# Mutational analysis of a nanobody against an integrase zinc-binding domain protein

The target is an integrase zinc-binding domain-containing protein from Plakobranchidae, possibly a single domain of it. Its site spans helices and adjoining loops, mixing hydrophobic side chains with polar and charged ones.

Target sequence: MARQAIVNLPASSTKLQDIIACQKTDPELKEVRNYCSLGWPAFMPQNPLLQLYWDNQRYLTMVDDLLLYNDRIVIPREMRLEMLDKLHESHLGITKCRALAQTSIWWPNITSHIEEM

Starting nanobody (VHH) sequence: EVQLQESGGGLVQAGGSLRLSCAASGSIFSADFMGWYRQAPGKQREVVAVITSGGRINYVDSVKGRFTISRDNAKNTVYLQMNSLKPEDTAVYYCNVIRDGPIYTEEWGKGTLVTVSS

This is the structural model for those sequences.
Amino acid sequence: MARQAIVNLPASSTKLQDIIACQKTDPELKEVRNYCSLGWPAFMPQNPLLQLYWDNQRYLTMVDDLLLYNDRIVIPREMRLEMLDKLHESHLGITKCRALAQTSIWWPNITSHIEEM
Amino acid sequence: EVQLQESGGGLVQAGGSLRLSCAASGSIFSADFMGWYRQAPGKQREVVAVITSGGRINYVDSVKGRFTISRDNAKNTVYLQMNSLKPEDTAVYYCNVIRDGPIYTEEWGKGTLVTVSS
Repeated sequence: MARQAIVNLPASSTKLQDIIACQKTDPELKEVRNYCSLGWPAFMPQNPLLQLYWDNQRYLTMVDDLLLYNDRIVIPREMRLEMLDKLHESHLGITKCRALAQTSIWWPNITSHIEEM
Repeated sequence: EVQLQESGGGLVQAGGSLRLSCAASGSIFSADFMGWYRQAPGKQREVVAVITSGGRINYVDSVKGRFTISRDNAKNTVYLQMNSLKPEDTAVYYCNVIRDGPIYTEEWGKGTLVTVSS
């Protein structure tokens, strides 16, 4: 699942290691990774950014040190603009490429962020 | 740049109702998160109710069934309907709007005081 999603991205396997590294340092994702391993809080988080992930906890898992939403790679905040730019640069039919990328990567409200492109 | 203004606070007897409004000076259509927080005297600010752009809603346990959050994108307004108010609901209520996209932005209102007398 994760490896198939990576193959379909417009990014190299080196990019996957960059994503893992940034997931570990992202203030919210490092906590989300811990929740996946150790258990989620029973109560709604005070941090509004963590709320967006807590609401989706049943879909978030760790596979091979990578945080996934179902079979989609969770993209840290600092890499989101780069990912949106890569979707825009695709030479293949825009609809097919965007649909494939949307099934390969995830962050809260990604659909609305892509639509604003 | 977007400014938020709360209204609808005041003094109310226990068991009463109030409706808070939070008007934005710019569009909130693209907001990822809108919420109401409260801060009681001597306490830290705590989350009360939140709503996302996808329409998911969460409440703190102490207000479930009594409070209802909603949004009206056409009016750039978020609301908090507060029913069956209790003295422990006394606090300054703040709204906020967050966009956590490629560029992070966060705006808070100035707050509106709600006092519930027993």

All structures and binding outcomes here are predictions, with no measured affinity behind them. Numbering is sequential along each chain, not by an antibody scheme. Each step mutates the reference, the best binder so far, which is initially the starting design.

## Step 1. S30A+F33Y+R56K

Swapped into the starting design, S30A+F33Y+R56K boosts predicted binding. In CDR1, Y33 keeps the old ring's packing against target P48 and L52 but exchanges Q51 for L49, while position 30 still only grazes target E116. In CDR2, K56 rests against target D55 without arginine's salt bridge, and framework D61 loses target F43. No single mutation can be credited, and all three enter the reference.

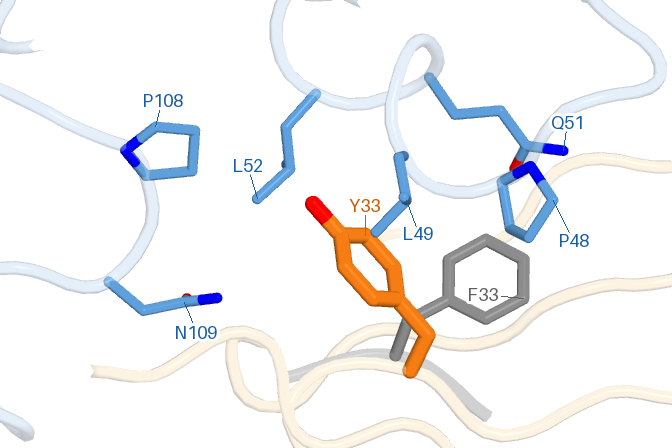
F33Y, with the old side chain gray, the new one orange and target residues, including P48, L49, Q51 and L52, blue. Dashes in these pictures mark polar contacts in a single prediction; the text follows the consensus of the predictions, so the two can differ.

## Step 2. A30S+D100E

As a variant of the reference, A30S+D100E is predicted to be a weaker binder. D100 in CDR3 normally lies against target L49 and forms salt bridges with R77 and R80. Glutamate keeps the charge but adds a methylene, which may misplace the carboxylate. This is tentative, since the variant cannot be placed reliably and position 30 also changes. The reference stands.

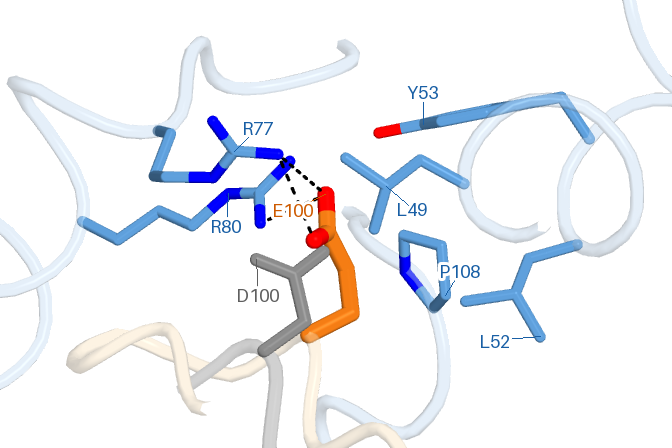
D100E with target residues including L49, R77 and R80.

## Step 3. G101S

As far as predicted binding goes, G101S is beneficial. The CDR3 glycine only brushes target R77 and H113, whereas serine hydrogen-bonds to R80. Binder K56 also gains a salt bridge to target D55, and D100 a backbone hydrogen bond to target R77, although D32 loses its bond to target N109. A small hydroxyl beside the arginine plausibly explains the gain, and S101 is kept.

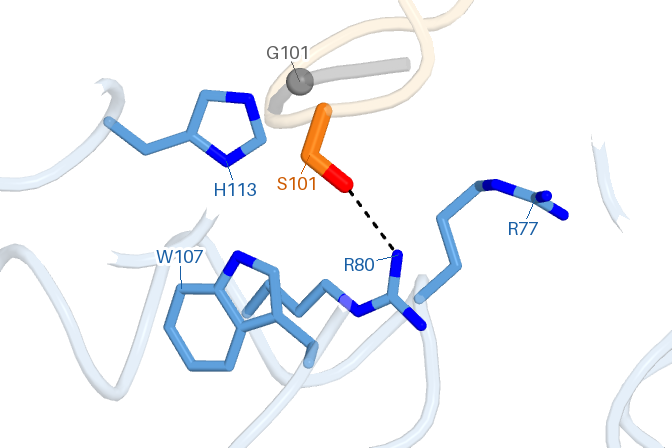
G101S with target R77, R80, W107 and H113.

## Step 4. Y33F+S53A

Consider Y33F+S53A: relative to the reference, computed affinity is lowered. Each mutation removes a hydroxyl. F33 holds target P48 and L52 but not L49, and A53 in CDR2 gives up marginal contact with target N109 and S112. The salt bridge from K56 to target D55 also goes, though binder D32 and Y37 gain hydrogen bonds. The two mutations' effects cannot be separated here, and neither is kept.

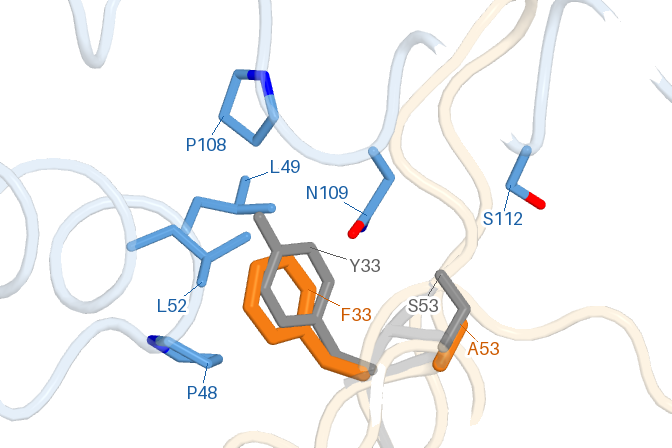
Y33F+S53A with target residues including P48, L49, L52, N109 and S112.

## Step 5. N58V+Y59L+R99H+D100Y

It would seem that N58V+Y59L+R99H+D100Y leaves predicted affinity far lower. In the reference, binder N58 hydrogen-bonds to target D55, Y59 skims target M44, R99 pairs with target E116, and D100 pairs with target R77 and R80. The variant has no trustworthy binding geometry, so blaming the removal of an amide and two complementary charges is an inference. All four mutations are discarded.

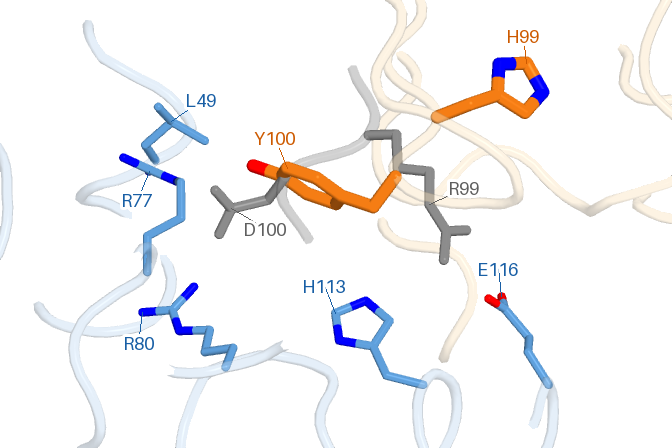
D100Y and R99H, with the variant laid onto the earlier design's pose, beside target L49, R77, R80, H113 and E116.

## Step 6. K56R

For K56R, the predicted verdict is a greatly impaired binder. Both side chains form a salt bridge with target D55, but only lysine also lies against L52. Binder D100 loses its backbone bond to target R77, while D32 regains a bond to target N109 and S101 meets target H113. These mixed shifts do not explain so large a drop. The reference keeps K56.

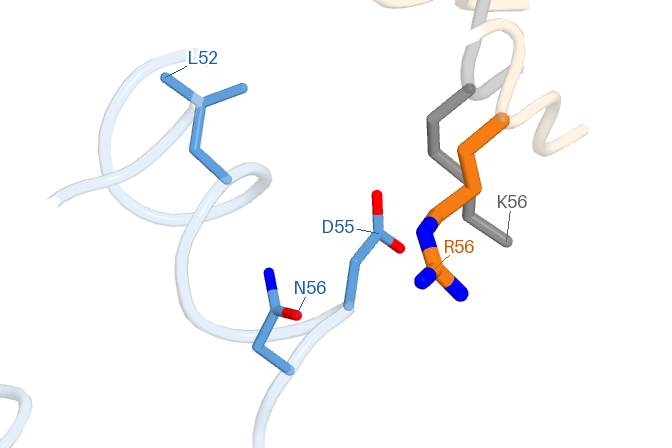
K56R with target L52, D55 and N56.

## Step 7. Y59G

Introduced into the reference, Y59G severely impairs modelled binding and is rejected. This CDR2 position hardly reaches target M44 with either residue. Elsewhere, binder Y33 loses target P48 and I98 gains target L49. Replacing a large ring with flexible glycine may loosen the nanobody's own structure, which the interface contacts cannot confirm.

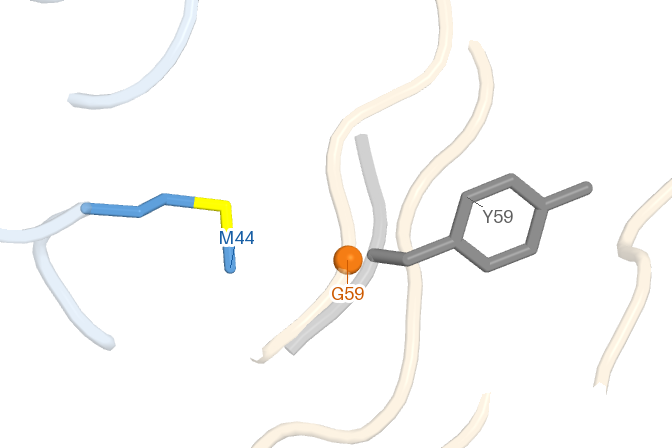
Y59G with target M44.

## Step 8. R99K

The R99K variant is predicted to be a stronger binder than the reference. Lysine preserves this CDR3 position's salt bridge with target E116. Nearby, binder S101 settles against target H113, and D100 loses its backbone bond to target R77. The smaller charged group may suit the loop better, though the contacts give no clear cause. K99 is carried forward.

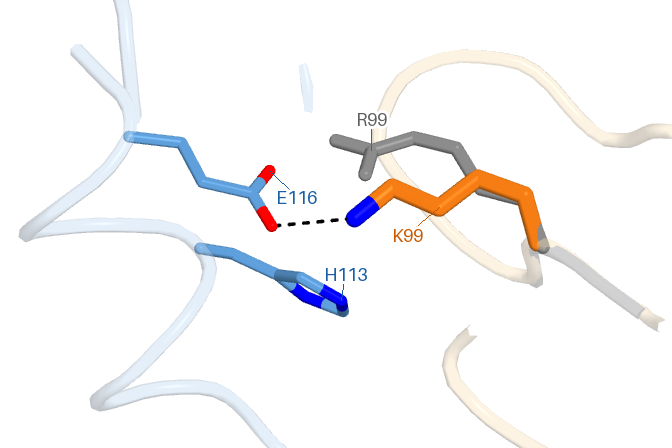
R99K with target H113 and E116.

## Step 9. Y33F

For predicted binding, Y33F alone is strongly detrimental. Phenylalanine still covers target P48, L49 and L52, and the only contact lost is between binder K56 and target L52. The comparison isolates the tyrosine hydroxyl as valuable, although these contacts do not reveal why. Y33 stays.

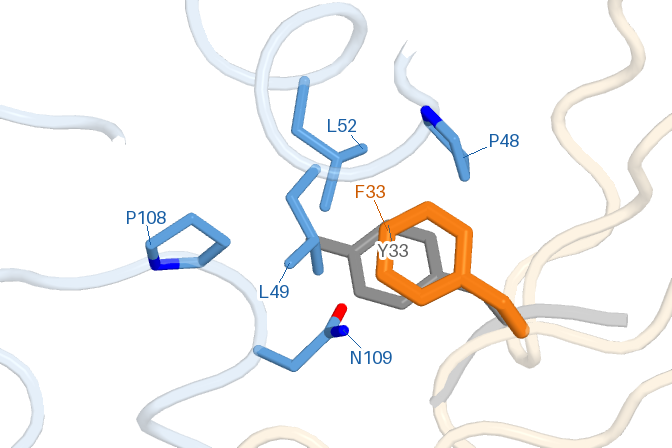
Y33F with target P48, L49, L52, P108 and N109.

## Step 10. V50A+S101T

With V50A+S101T, expected affinity is raised relative to the reference. T101 retains the hydrogen bond to target R80 and the contact with H113, and adds packing against R80. In CDR2, the smaller A50 withdraws from target P48 and nearly from Q51. Binder Y33 now hydrogen-bonds to that glutamine, leaving target L49 and L52, while binder D32 gains two hydrogen bonds to target N109. Alanine may make room for the tyrosine to shift, but neither mutation is tested alone. Both are adopted.

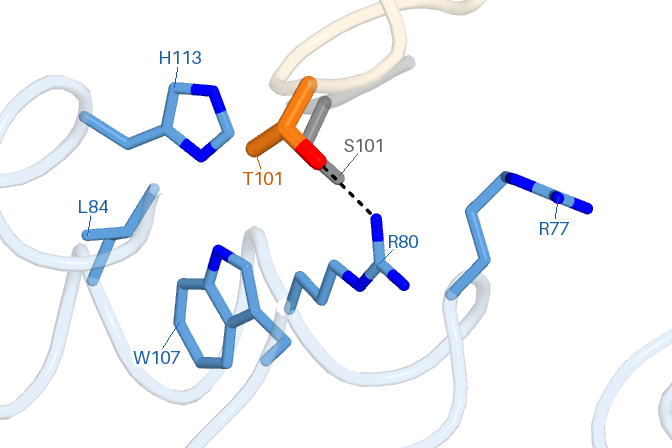
S101T with target R77, R80, L84, W107 and H113.

## Step 11. A30S+K56R

A30S+K56R appears to leave computed affinity much lower. Position 30 remains at the fringe of target E116. R56 adds a salt bridge to target D55 where lysine only makes contact, but T101 loses its hydrogen bond to target R80. An extra salt bridge evidently does not ensure a better prediction, and the size of the loss is unexplained. The reference is unchanged.

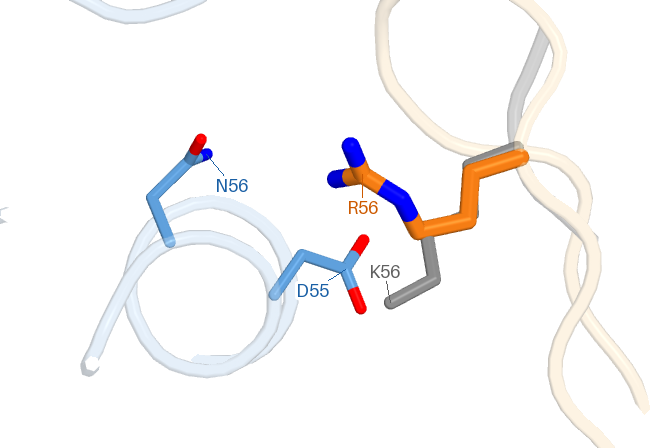
K56R with target D55 and N56.

## Step 12. Y33V+Y59I+Y104H

The computed verdict on Y33V+Y59I+Y104H is a severely impaired binder. V33 reaches only target L52, giving up tyrosine's packing on P48 and Q51 and its hydrogen bond to Q51. In CDR3, H104 merely skirts target L49 and R77, where tyrosine rests firmly on L49. Position 59 remains peripheral to target M44. Lost aromatic surface is a likely cause, though it cannot be assigned to one position. None of the three is kept.

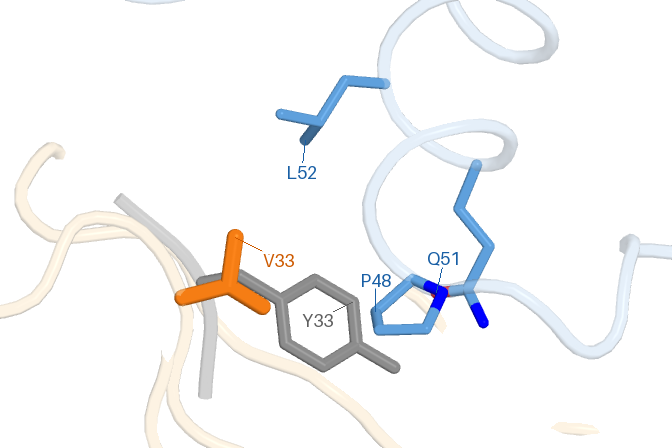
Y33V with target P48, Q51 and L52.

## Step 13. K56R+N96T+T101S+I103P

Swapped into the reference, K56R+N96T+T101S+I103P improves predicted binding. R56 forms a salt bridge with target D55, while S101 keeps target H113 but releases R80. Neither T96 nor P103, both in CDR3, holds a steady target contact. However, binder D100 gains a backbone hydrogen bond to target R80, and Y104 trades packing on target L49 for a hydrogen bond to the R77 backbone.

Proline may favor a useful loop shape by restricting the backbone, but no variant isolates it. Given its earlier results, R56 may be tolerated here without being helpful. All four mutations are carried forward.

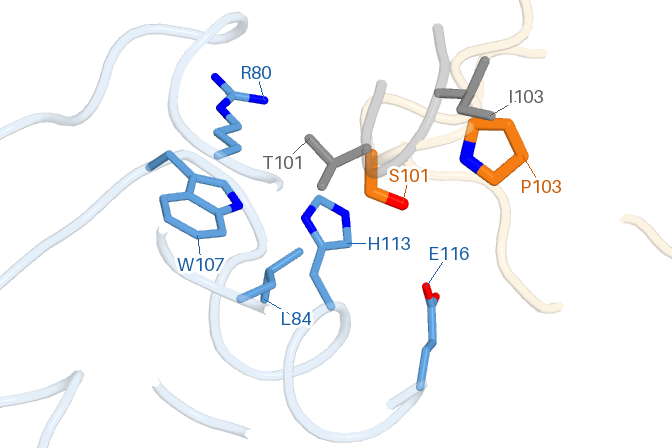
T101S and I103P with target R80, L84, W107, H113 and E116.

## Step 14. N58Y

As a variant of the reference, N58Y is modelled as a far weaker binder. Tyrosine keeps the contact with target M44 but loses asparagine's hydrogen bond to D55. Also in CDR2, T52 loses target L52, and a hydrogen bond to target N109 passes from S53 to the G54 backbone. The bulky ring probably disturbs a polar arrangement that the small amide fits. N58 is retained.

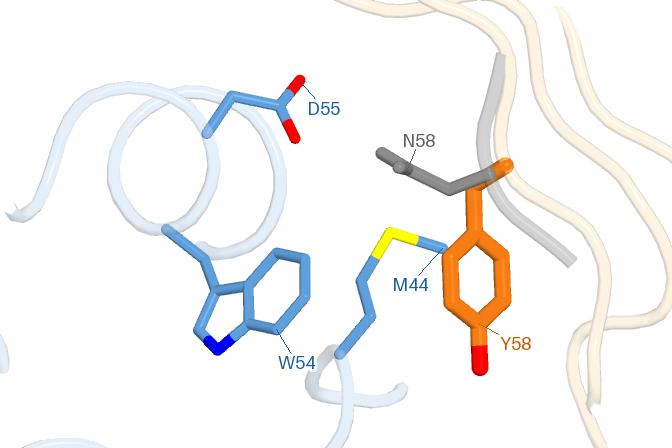
N58Y with target M44, W54 and D55.

## Step 15. Y59G

In the current reference, Y59G is again highly detrimental to predicted binding. Only a glancing contact with target M44 disappears, too little to explain the result. The repeated penalty suggests that the tyrosine supports the binder's fold, or that glycine is too flexible here. Y59 stays.

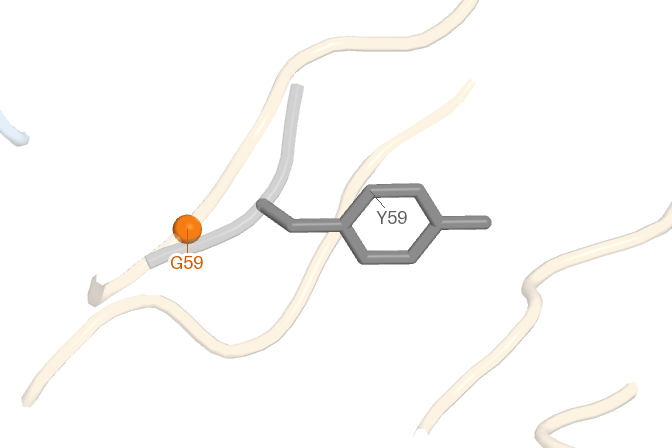
Y59G, with the old binder laid onto the new pose and no target residue close enough to be drawn.

## Step 16. D32L+R56K+D100E+S101D

Consider D32L+R56K+D100E+S101D: predicted affinity is sharply lowered. In CDR1, L32 replaces hydrogen bonds to target N109 and H113 with packing against L52, P108 and N109. K56 lacks the salt bridge to target D55. E100 pairs with target R80 but no longer R77, and D101 makes no lasting contact, so the added negative charge finds no partner. The combined polar losses probably account for the decline, and the variant is rejected.

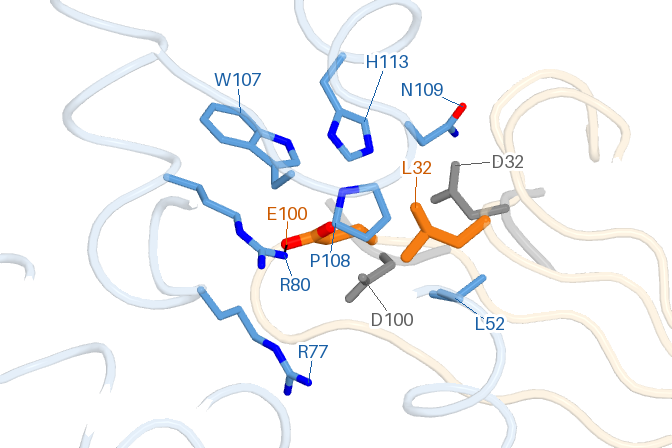
D100E and D32L with target residues including R77, R80, N109 and H113.

## The resulting design and the target's preferences

The best design is that of step 13, predicted to bind far better than the start, with a confidently modelled interface. Its net mutations are S30A+F33Y+V50A+N96T+R99K+G101S+I103P, position 56 having returned to arginine.

Final sequence: EVQLQESGGGLVQAGGSLRLSCAASGSIFAADYMGWYRQAPGKQREVVAAITSGGRINYVDSVKGRFTISRDNAKNTVYLQMNSLKPEDTAVYYCTVIKDSPPYTEEWGKGTLVTVSS

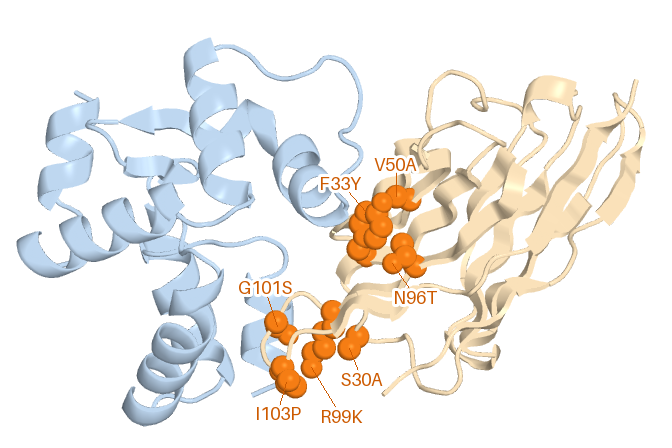
The whole final complex, with the target pale blue, the binder pale orange and side chains that differ from the start as orange spheres.

In CDR3, the predictions favor aspartate at 100, bridging target R77 and R80, followed by a small hydroxyl residue, serine or threonine, at 101. Binder P102 covers target L81, and Y104 engages target R77. Lysine is preferred to arginine at 99, although its salt bridge is absent from the final interface.

In CDR1, they favor tyrosine at 33 against target P48 and Q51, and the best design keeps D32 bonded to target N109 and H113. Framework Y37, V47 and D61 extend the interface over the target stretch from F43 to Q51. In CDR2, T52, the small amide of N58 and a basic residue at 56 surround target D55. Lysine wins the only isolated comparison at 56, yet the best design carries arginine, so that choice may depend on context.

The clearest changes to avoid are removing the hydroxyl at 33, placing a bulky ring at 58 and putting glycine at 59, despite that position's slight contact with the target. Every variant that replaces D100 is also predicted to bind less well, though each carries other mutations too.